The surface that the binder covers on this target, a BTB domain-containing protein, runs from exposed β-strands across to a neighbouring helix and its flanking loops. The strands offer nonpolar side chains and free backbone groups, while the helix presents a mixture of positive and negative charges. The binder is a 94-residue miniprotein that meets this surface with its first two helices and the loop between them.

Target sequence: PASHASREIVELNVGGQVYVTRRCTVVSVRDSLLWRMFSQQQPSELPRDSKGRFFLDRDGFLFRYILDYLRDLQLVLPEHFPERSRLQREAEYFQLPDLARPVKLDQGLHSEHVRLM

Starting binder: SEREREFERYLEELERENREARERNLDELKELLEEGGEGSAAERLYRAYERYVYDFLDAYRRWQENPGAREEFERARRALREFQRRAERILRRR

The predicted pose of the binder on its target:
């Protein structure tokens, strides 16, 4: 599904933080919120900032982890990451159920918390 | 206090400098991504840059919340600036 859009670049403004990525990444998880927003050929009805970037009124700092998940379909967090509950809420907002599953919030656990299906 | 005001001005300047540098590199990286394909060296360079930027921003936010985190912030800032200089050489189209 990504082959036709593999070179198309999307600019996202998430709470003031600008992200540049490929459209195929943004739609990589079927039935996610971003998949619904960007799967259409012309997502012109989506909100935009003053520079024409697609605007998402969400936490821009946490979005880096959402985007990394969409790129690799795995969650890797830094050793010290106290915002696990907040990230879980963002994953729920973006309708990413595999990402939204509880992640251990103990800073001493550095193993990946990728859900095995 | 005067020290607190100096600290606030220092932070504002760093954020402005980071935003300006990010915008310059972002335009060049967008052009490179348009030329390269998925999984390309250009994409890997962009993802590395993005990681340094967001590590810096995370460290900055943590320092705002915890003054004792200054050393982590300074390390992240230095790493980002070092990467930016290396990336500029690469972005001259080797």
């Amino acid at each position: 599904p990504a082959s036709h859009a593999s070179r198309e670049i999307v600019e996202l403004n998430v709470g003031g933080q600008v992200y540049v990525t490929r459209r195929c990444t943004v739609v990589s998880v079927r039935d996610s919120l971003l998949w619904r927003m960007f799967s259409q050929q012309q997502p012109s009805e989506l909100p935009r900032d003053s520079k024409g970037r697609f605007f998402l009124d969400r936490d821009g700092f946490l979005f880096r982890y959402i985007l990394d998940y969409l790129r690799d379909l795995q969650l890797v967090l830094p050793e010290h990451f106290p915002e696990r509950s907040r990230l879980q809420r963002e994953a729920e907002y973006f309708q990413l159920p595999d990402l939204a599953r509880p992640v251990k919030l103990d800073q001493g656990l550095h193993s990946e918390h990728v859900r095995l299906m | 206090s005067e020290r607190e005001r100096e600290f606030e001005r220092y932070l504002e300047e760093l954020e402005r400098e980071n935003r300006e540098a990010r915008e310059r590199n972002l335009d060049e990286l967008k052009e490179l991504l348009e030329e390269g394909g998925e999984g390309s060296a250009a994409e890997r360079l962009y993802r590395a840059y993005e990681r340094y930027v967001y590590d810096f921003l995370d460290a900055y936010r943590r320092w705002q919340e915890n003054p004792g985190a200054r050393e982590e912030f300074e390390r992240a800032r230095r790493a980002l600036r070092e990467f930016q200089r290396r990336a500029e050489r690469i972005l001259r189209r080797r």

Every structure and every effect on binding described here is computed, not measured.

In the starting complex, the binder's first helix lies along the strands, with Leu26, Lys30 and Leu33 against target Val20, Glu11 and Ile9, respectively. From the second helix, Tyr46 and Tyr54 hydrogen-bond to the target's strand backbone, and several charged residues face target Arg64, Asp68, Arg71 and Asp72. Each trial edits the best design so far, called the baseline, and is compared with it. Edits always refer to binder positions.

Trial 1 changes Arg47 to Ser, and the predicted effect on binding is unfavorable. Arg47, on the second helix, forms a salt bridge with target Asp72 and lies against target Arg71 despite their like charges. With serine, the binder has no reliable modelled placement. A short, neutral side chain presumably supplies neither the reach nor the charge of arginine. Arg47 stays.

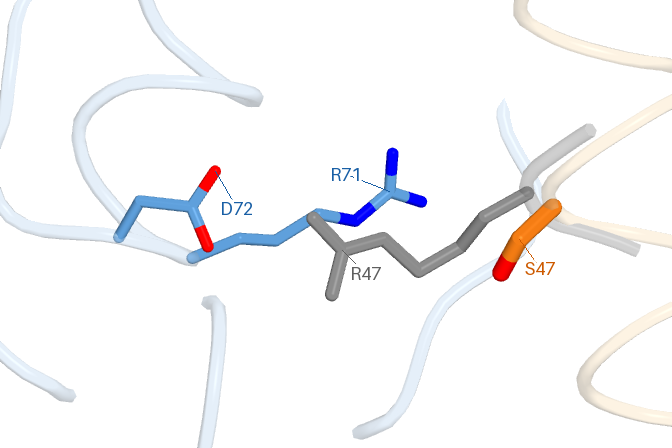
Arg47 to Ser beside target Arg71 and Asp72, with the old side chain in gray, the new one in orange and target residues in blue. Dashes in these pictures mark polar contacts in a single prediction; the text goes by what most predictions agree on, which may be fewer bonds.

In trial 2, the computed outcome for Glu50 to Lys is a loss against the baseline. Glu50, one helical turn along, sits near the like-charged target Asp68 but pairs with target Arg71. The variant's position on the target is uncertain. Reversing the charge probably costs more at Arg71 than it could recover at Asp68, and the edit is dropped.

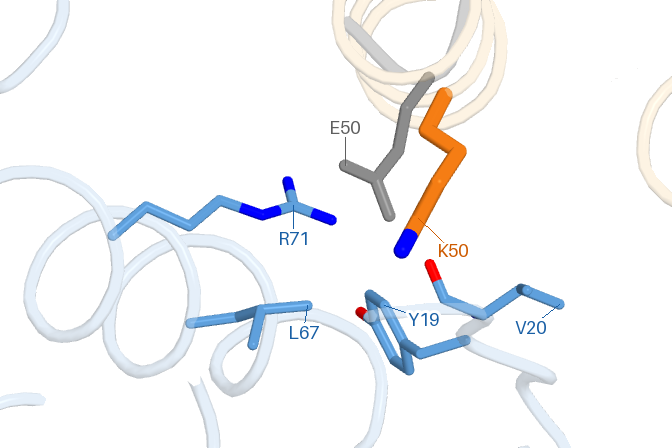
Glu50 to Lys, laid onto the earlier design's pose, near target Tyr19, Val20, Leu67 and Arg71.

Trial 3, Glu50 to Arg, is predicted to lower affinity. Again a positive group replaces the partner of target Arg71, and again no dependable arrangement emerges. Two different basic residues giving the same result suggests that the charge is the difficulty. Glu50 remains.

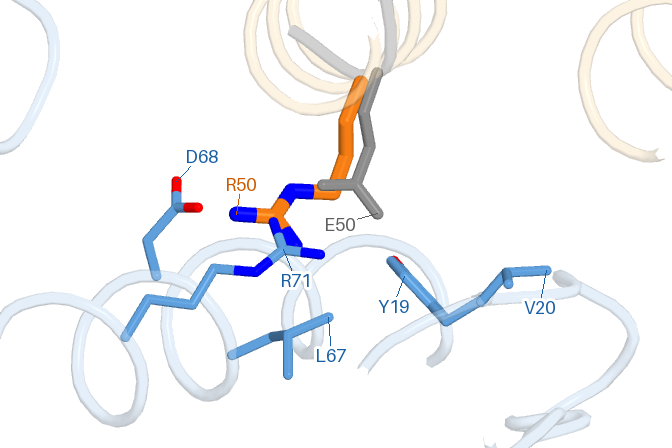
Glu50 to Arg, superposed on the earlier design's pose, with target Tyr19, Val20, Leu67, Asp68 and Arg71.

Trial 4 assesses Tyr60 to Ala, and the binder is predicted to outperform the baseline. Neither residue at this second-helix position makes a lasting contact with the target, and elsewhere the backbone of binder Tyr54 loses a hydrogen bond to target Arg64. The contacts do not explain the gain, although alanine does generally favor helices. Ala60 joins the baseline.

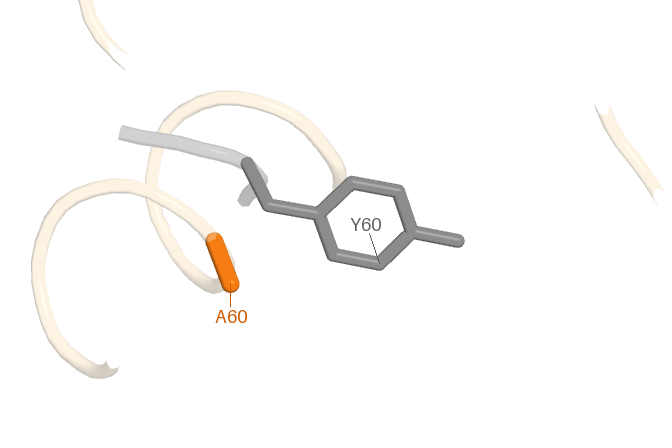
Tyr60 to Ala, with the old binder laid onto the new pose and no target residue near enough to draw.

For trial 5, Arg47 to Glu, the computed call is strongly unfavorable. The residue that paired with target Asp72 now shares its charge, and the complex cannot be modelled with confidence. Target Arg71 might seem to invite an acid, but the result suggests that the nearby aspartates matter more at this position. The edit is discarded.

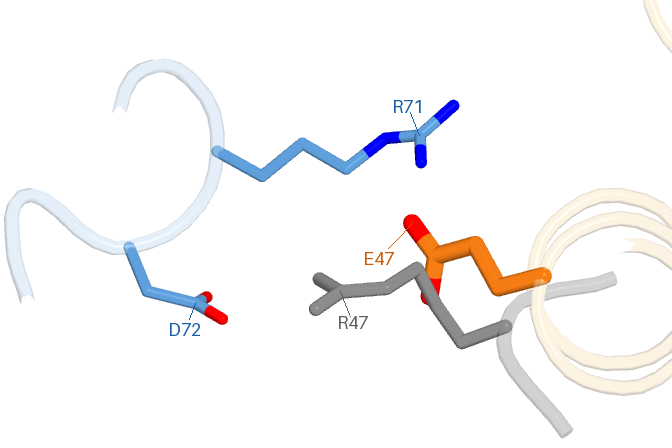
Arg47 to Glu next to target Arg71 and Asp72.

Trial 6 combines Glu50 to Gln with Arg61 to Ile, and the predicted outcome is a large loss. Glutamine keeps roughly the shape of Glu50 but lacks the charge for its salt bridge to target Arg71. Isoleucine puts a short, branched side chain where Arg61, late in the second helix, rests on target Phe61. The variant has no well-defined docking, and either edit could be responsible. Neither is kept.

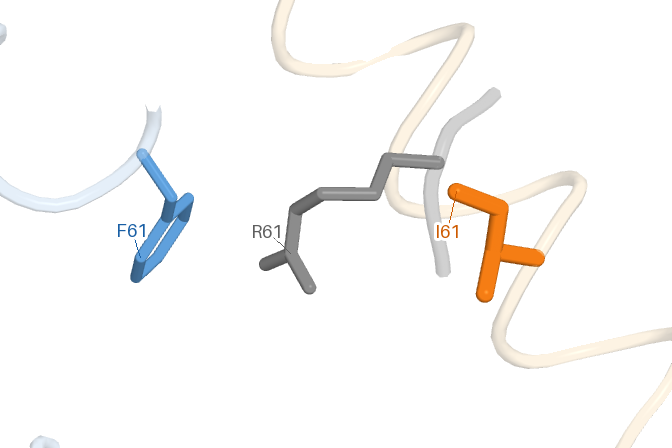
Arg61 to Ile, laid onto the earlier design's pose, beside target Phe61.

Trial 7, Lys30 to Ser, is expected to lower affinity sharply. Lys30 does two jobs from the first helix: its hydrocarbon stem lies on target Ile9 and Val20, and its amino group pairs with target Glu11. Serine is equipped for neither, which plausibly explains why the variant finds no convincing placement. Lys30 is retained.

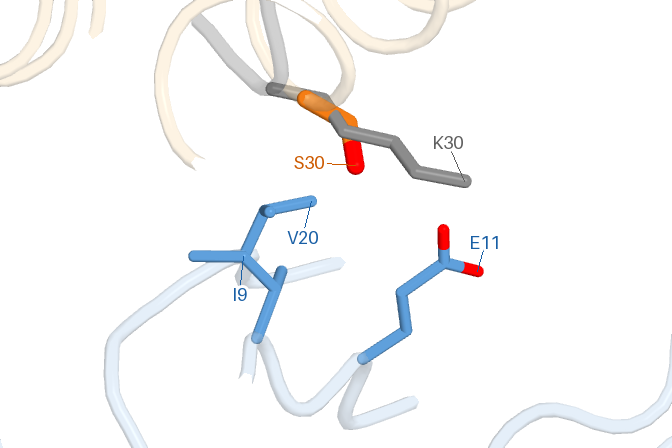
Lys30 to Ser with target Ile9, Glu11 and Val20.

Trial 8 tests Leu33 to Asn together with Gly37 to Ala, and the binder falls far below the baseline in the prediction. Leu33, near the end of the first helix, nestles among target Ile9, Val20, Thr21 and Arg22, and its backbone hydrogen-bonds to that arginine. Gly37, in the loop, only grazes target Arg7 and Arg22. The modelled arrangement becomes unreliable. A polar amide may suit the leucine's site poorly, or the loop may need glycine's flexibility. Both edits are set aside.

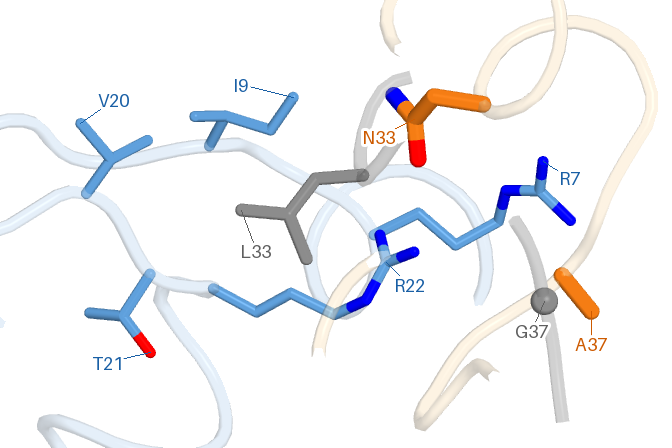
Leu33 to Asn and Gly37 to Ala, placed on the earlier design's pose, with target Arg7, Ile9, Val20, Thr21 and Arg22.

Trial 9 pairs Arg22 to Gln with Gly37 to Trp, and the predicted effect is strongly unfavorable. The binder's Arg22, on the first helix, hydrogen-bonds to target Gln17 and the backbone of target Gly16. Tryptophan brings great bulk to a loop position that had only brushed the target. No trustworthy complex results, and the pair is dropped. Gly37 is common to this trial and the previous one, which casts suspicion on replacing it without isolating its effect.

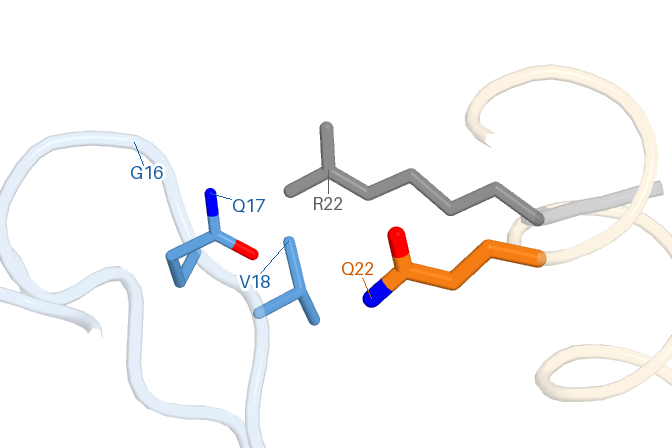
Arg22 to Gln on the binder, facing target Gly16, Gln17 and Val18.

In trial 10, the computed outcome for Arg47 to Met with Arg62 to His is a heavy loss. Methionine is long, but cannot form the salt bridge to target Asp72, while Arg62, on the same helix, has no regular target partner in this baseline. The variant's placement is unresolved. This fits the preference for arginine at position 47, though the histidine may contribute. The baseline is unchanged.

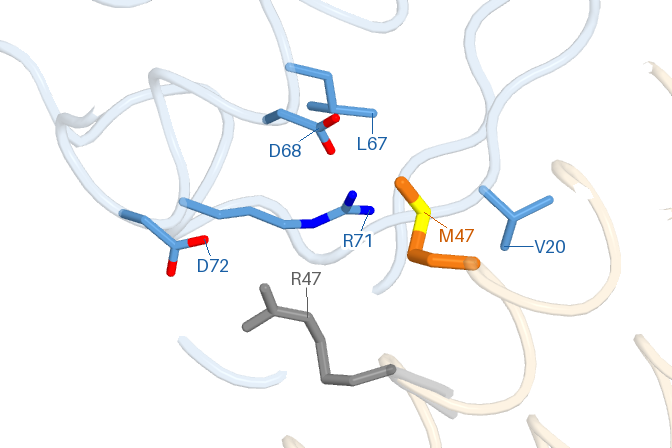
Arg47 to Met, laid onto the earlier design's pose, among target Val20, Leu67, Asp68, Arg71 and Asp72.

Trial 11, Arg22 to Phe, is predicted to enhance affinity greatly. The hydrogen bonds to target Gly16 and Gln17 disappear, and the ring makes only slight contact with target Val18. The new contacts arise on the binder's second helix: Arg47 pairs with target Asp68, Glu50 lies against target Tyr19, and Tyr54 meets target Gln17. The benefit therefore seems indirect, perhaps a better seating of the whole binder. Phe22 is carried forward.

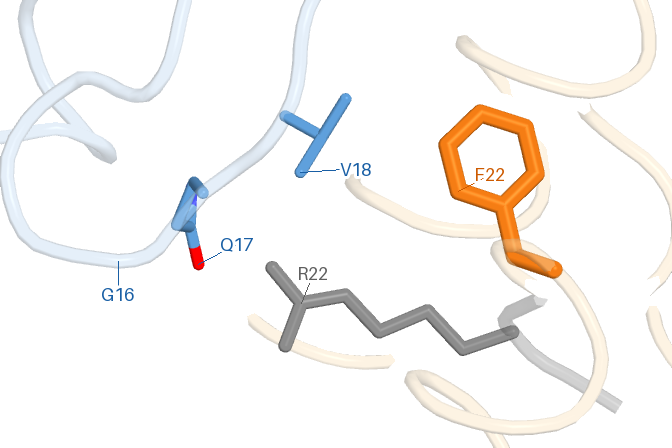
Arg22 to Phe on the binder, beside target Gly16, Gln17 and Val18.

Trial 12 assesses Tyr54 to Phe, and the model places the binder well below the baseline. The ring still sits against target Gln17, Tyr19 and Arg64, but without its hydroxyl the hydrogen bond to the backbone of target Val18 is gone. Binder Leu26 also loses contact with target Val18, and binder Glu50 with target Tyr19. Since the edit removes just one oxygen, that hydrogen bond very likely anchors the helix to the strand. Tyr54 stays.

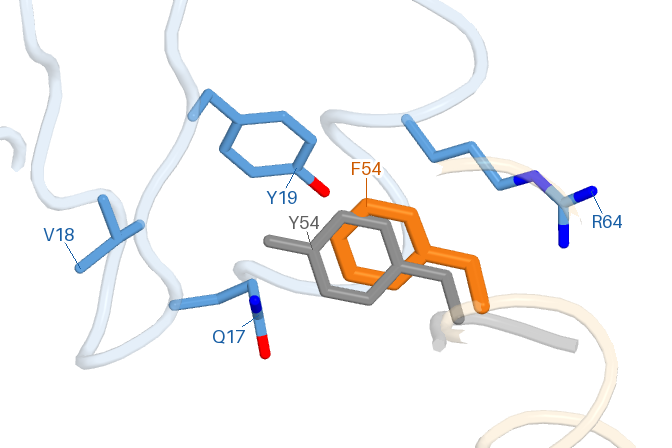
Tyr54 to Phe with target Gln17, Val18, Tyr19 and Arg64.

For trial 13, Arg19 to Tyr, the computed call is neutral. On the first helix, Arg19 only skims target Gly16 and Gln17. Tyrosine hydrogen-bonds to the backbone of target Val18, and binder Tyr54 regains its backbone bond to target Arg64. Added hydrogen bonds need not improve a design, possibly because they replace bonds to water. The baseline keeps Arg19.

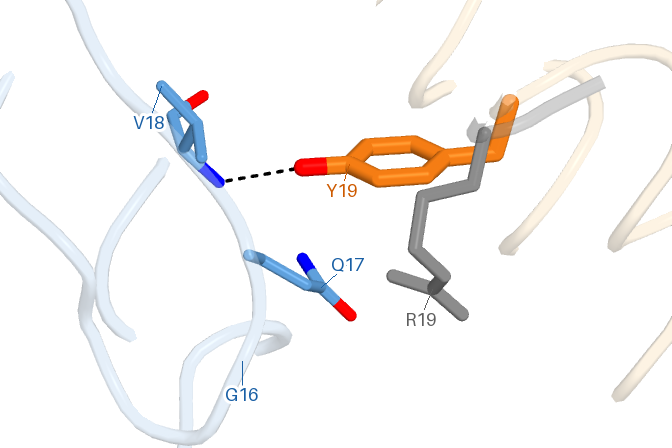
Arg19 to Tyr near target Gly16, Gln17 and Val18.

Trial 14 makes Glu50 to Asp and Asp58 to Trp, and the predicted outcome is a large loss. Aspartate keeps the charge but has one carbon less with which to reach target Arg71 and Tyr19. Tryptophan may crowd the second helix where Asp58 now touches target Phe61. With no credible pose and two simultaneous edits, these explanations cannot be separated. Neither edit survives.

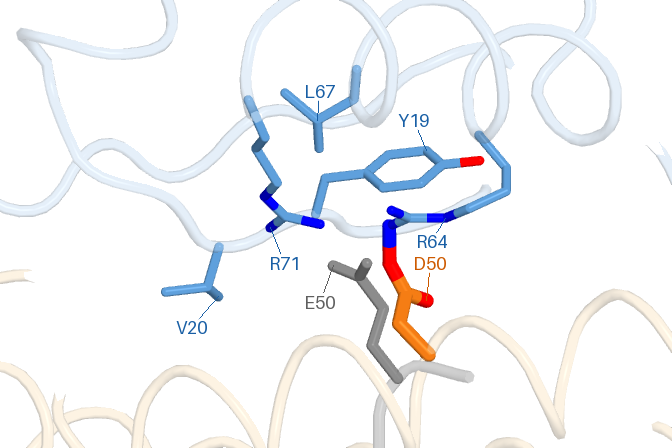
Glu50 to Asp amid target Tyr19, Val20, Arg64, Leu67 and Arg71.

Trial 15, Glu43 to Phe, is predicted to weaken binding. Glu43, early in the second helix, forms a salt bridge with target Arg22, which the phenyl ring hardly reaches. Binder Asp58 gains a hydrogen bond to target Tyr65, but Lys30, Leu33 and Arg47 lose contacts with target Val20, Arg22 and Asp72, respectively. The charge pair appears to steady this end of the interface, and Glu43 remains.

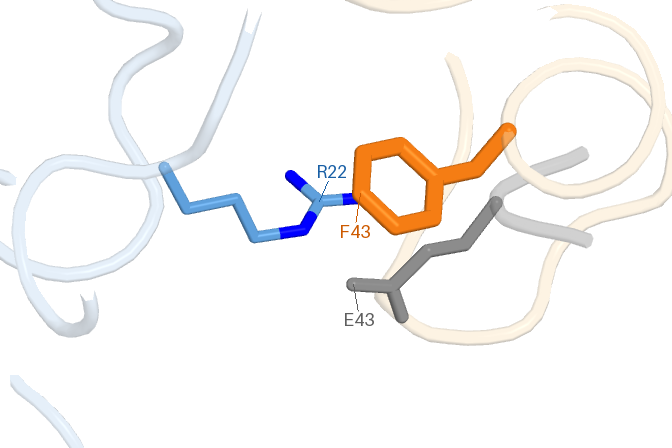
Glu43 to Phe opposite target Arg22.

Trial 16 tests Val53 to Tyr with Ala69 to Arg, and the binder is expected to outperform the baseline. Neither original residue holds a contact with the target. Tyr53, on the second helix, now lightly touches target Gln17, and Arg69, in the following loop, just reaches target His80. Binder Arg62 meets target Pro82 and pairs with target Glu83, while Tyr54 recovers its backbone bond to target Arg64. The wider footprint may outweigh the loss of binder Arg47's bridge to target Asp72 and binder Glu50's contact with target Tyr19. Both edits are adopted, with their separate contributions unknown.

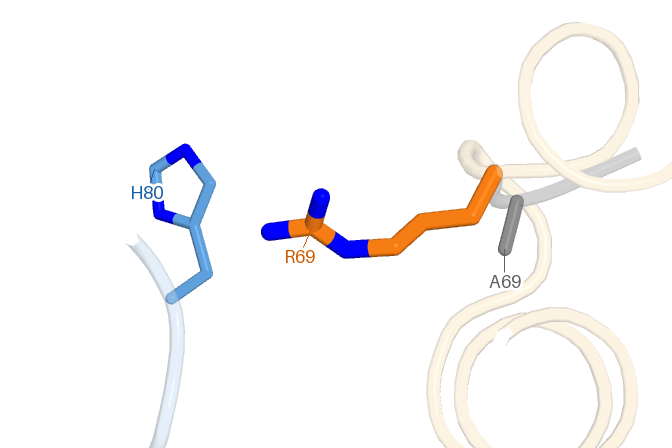
Ala69 to Arg near target His80.

Trial 17 combines Glu15 to Met with Asp58 to Gly, and the predicted effect is favorable. Glu15, on the first helix, has no stable partner, whereas methionine lays its flexible, nonpolar chain on target Phe61. Asp58 by now only grazes target Arg64 and Tyr65, and glycine just brushes target Phe61. Binder Tyr53 and Leu57 engage target Gln17, and binder Arg61 pairs with target Asp59, though Tyr54 gives up its backbone bond again. Better coverage of the target's phenylalanine is a plausible cause, but the credit belongs to the pair, and both enter the baseline.

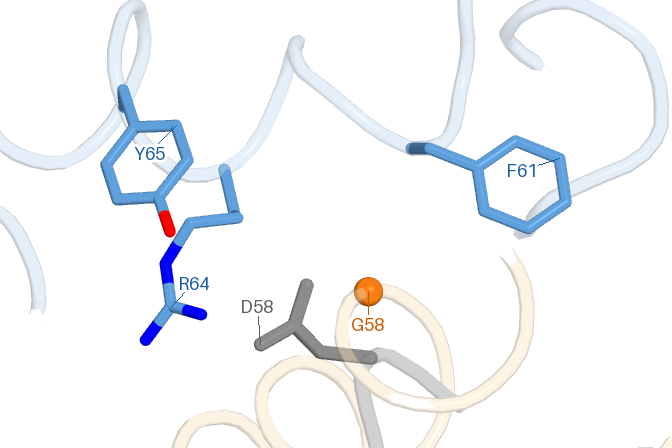
Asp58 to Gly with target Phe61, Arg64 and Tyr65.

In trial 18, the computed outcome for Met15 to Ser with Gly36 to Ser is a loss. Ser15 no longer reaches target Phe61, while Ser36 preserves the loop's backbone hydrogen bond to target Arg22. Binder Glu23 loses target Val18 and Arg53, and binder Tyr53 loses its bond to target Gln17. In exchange, binder Glu50 returns to target Tyr19, and binder Arg51 pairs with target Asp68 while approaching the like-charged Arg64. The missing methionine contact is the more visible explanation, although the loop edit may also matter. Neither is kept.

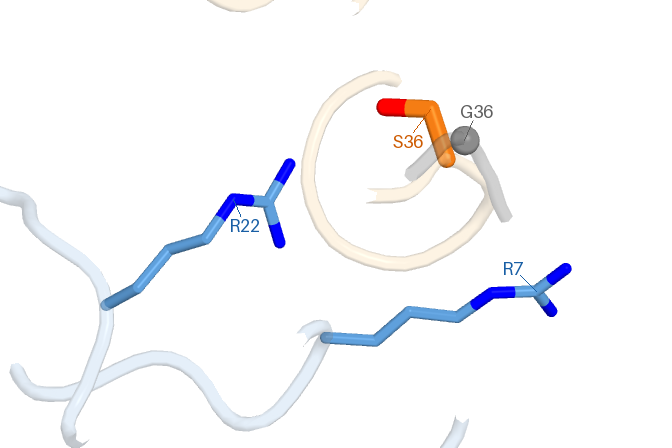
Gly36 to Ser beside target Arg7 and Arg22.

The best design is therefore the one from trial 17, carrying Glu15 to Met, Arg22 to Phe, Val53 to Tyr, Asp58 to Gly, Tyr60 to Ala and Ala69 to Arg. Its interface is modelled with confidence, and it is predicted to bind far better than the starting design.

Final binder: SEREREFERYLEELMRENREAFERNLDELKELLEEGGEGSAAERLYRAYERYYYDFLGAARRWQENPGRREEFERARRALREFQRRAERILRRR

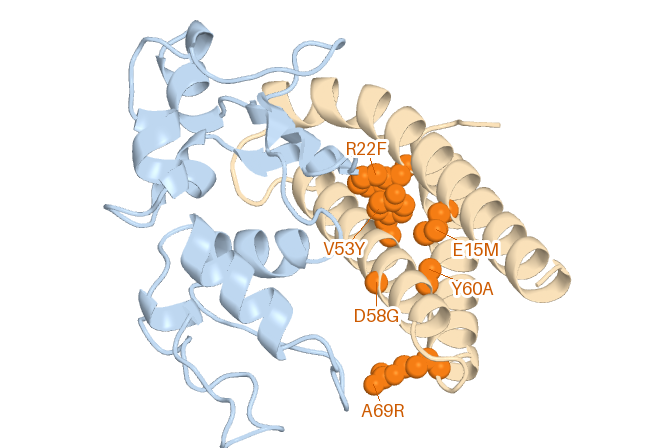
The whole final complex, with the target in pale blue, the binder in pale orange and side chains that differ from the start as orange spheres.

Along the target's strands, the predictions favor nonpolar cover combined with well-placed polar groups. Binder Tyr54 needs its hydroxyl for the backbone of target Val18, and Lys30 offers both a long stem and a positive tip for target Glu11. Binder Leu26, Leu33 and Tyr46 complete this patch, although none is tested alone. At binder position 22, phenylalanine is much preferred to arginine.

Among the charges, the predictions favor glutamate at binder positions 43 and 50, facing target Arg22 and Arg71, and arginine at 47, even though its salt bridges come and go. With less certainty, because the edits come in pairs, they favor Met15 on target Phe61 with Gly58 nearby, Tyr53 at target Gln17, and Arg69 reaching toward target His80 and Pro82. The changes to avoid are reversing the charge at binder position 47 or 50, shortening Lys30 or Arg47 to serine, replacing the acid at 43 with a nonpolar ring, and removing the hydroxyl of Tyr54. The loop glycines are best left alone, since every variant that replaces one fares worse in the predictions, though always alongside another edit.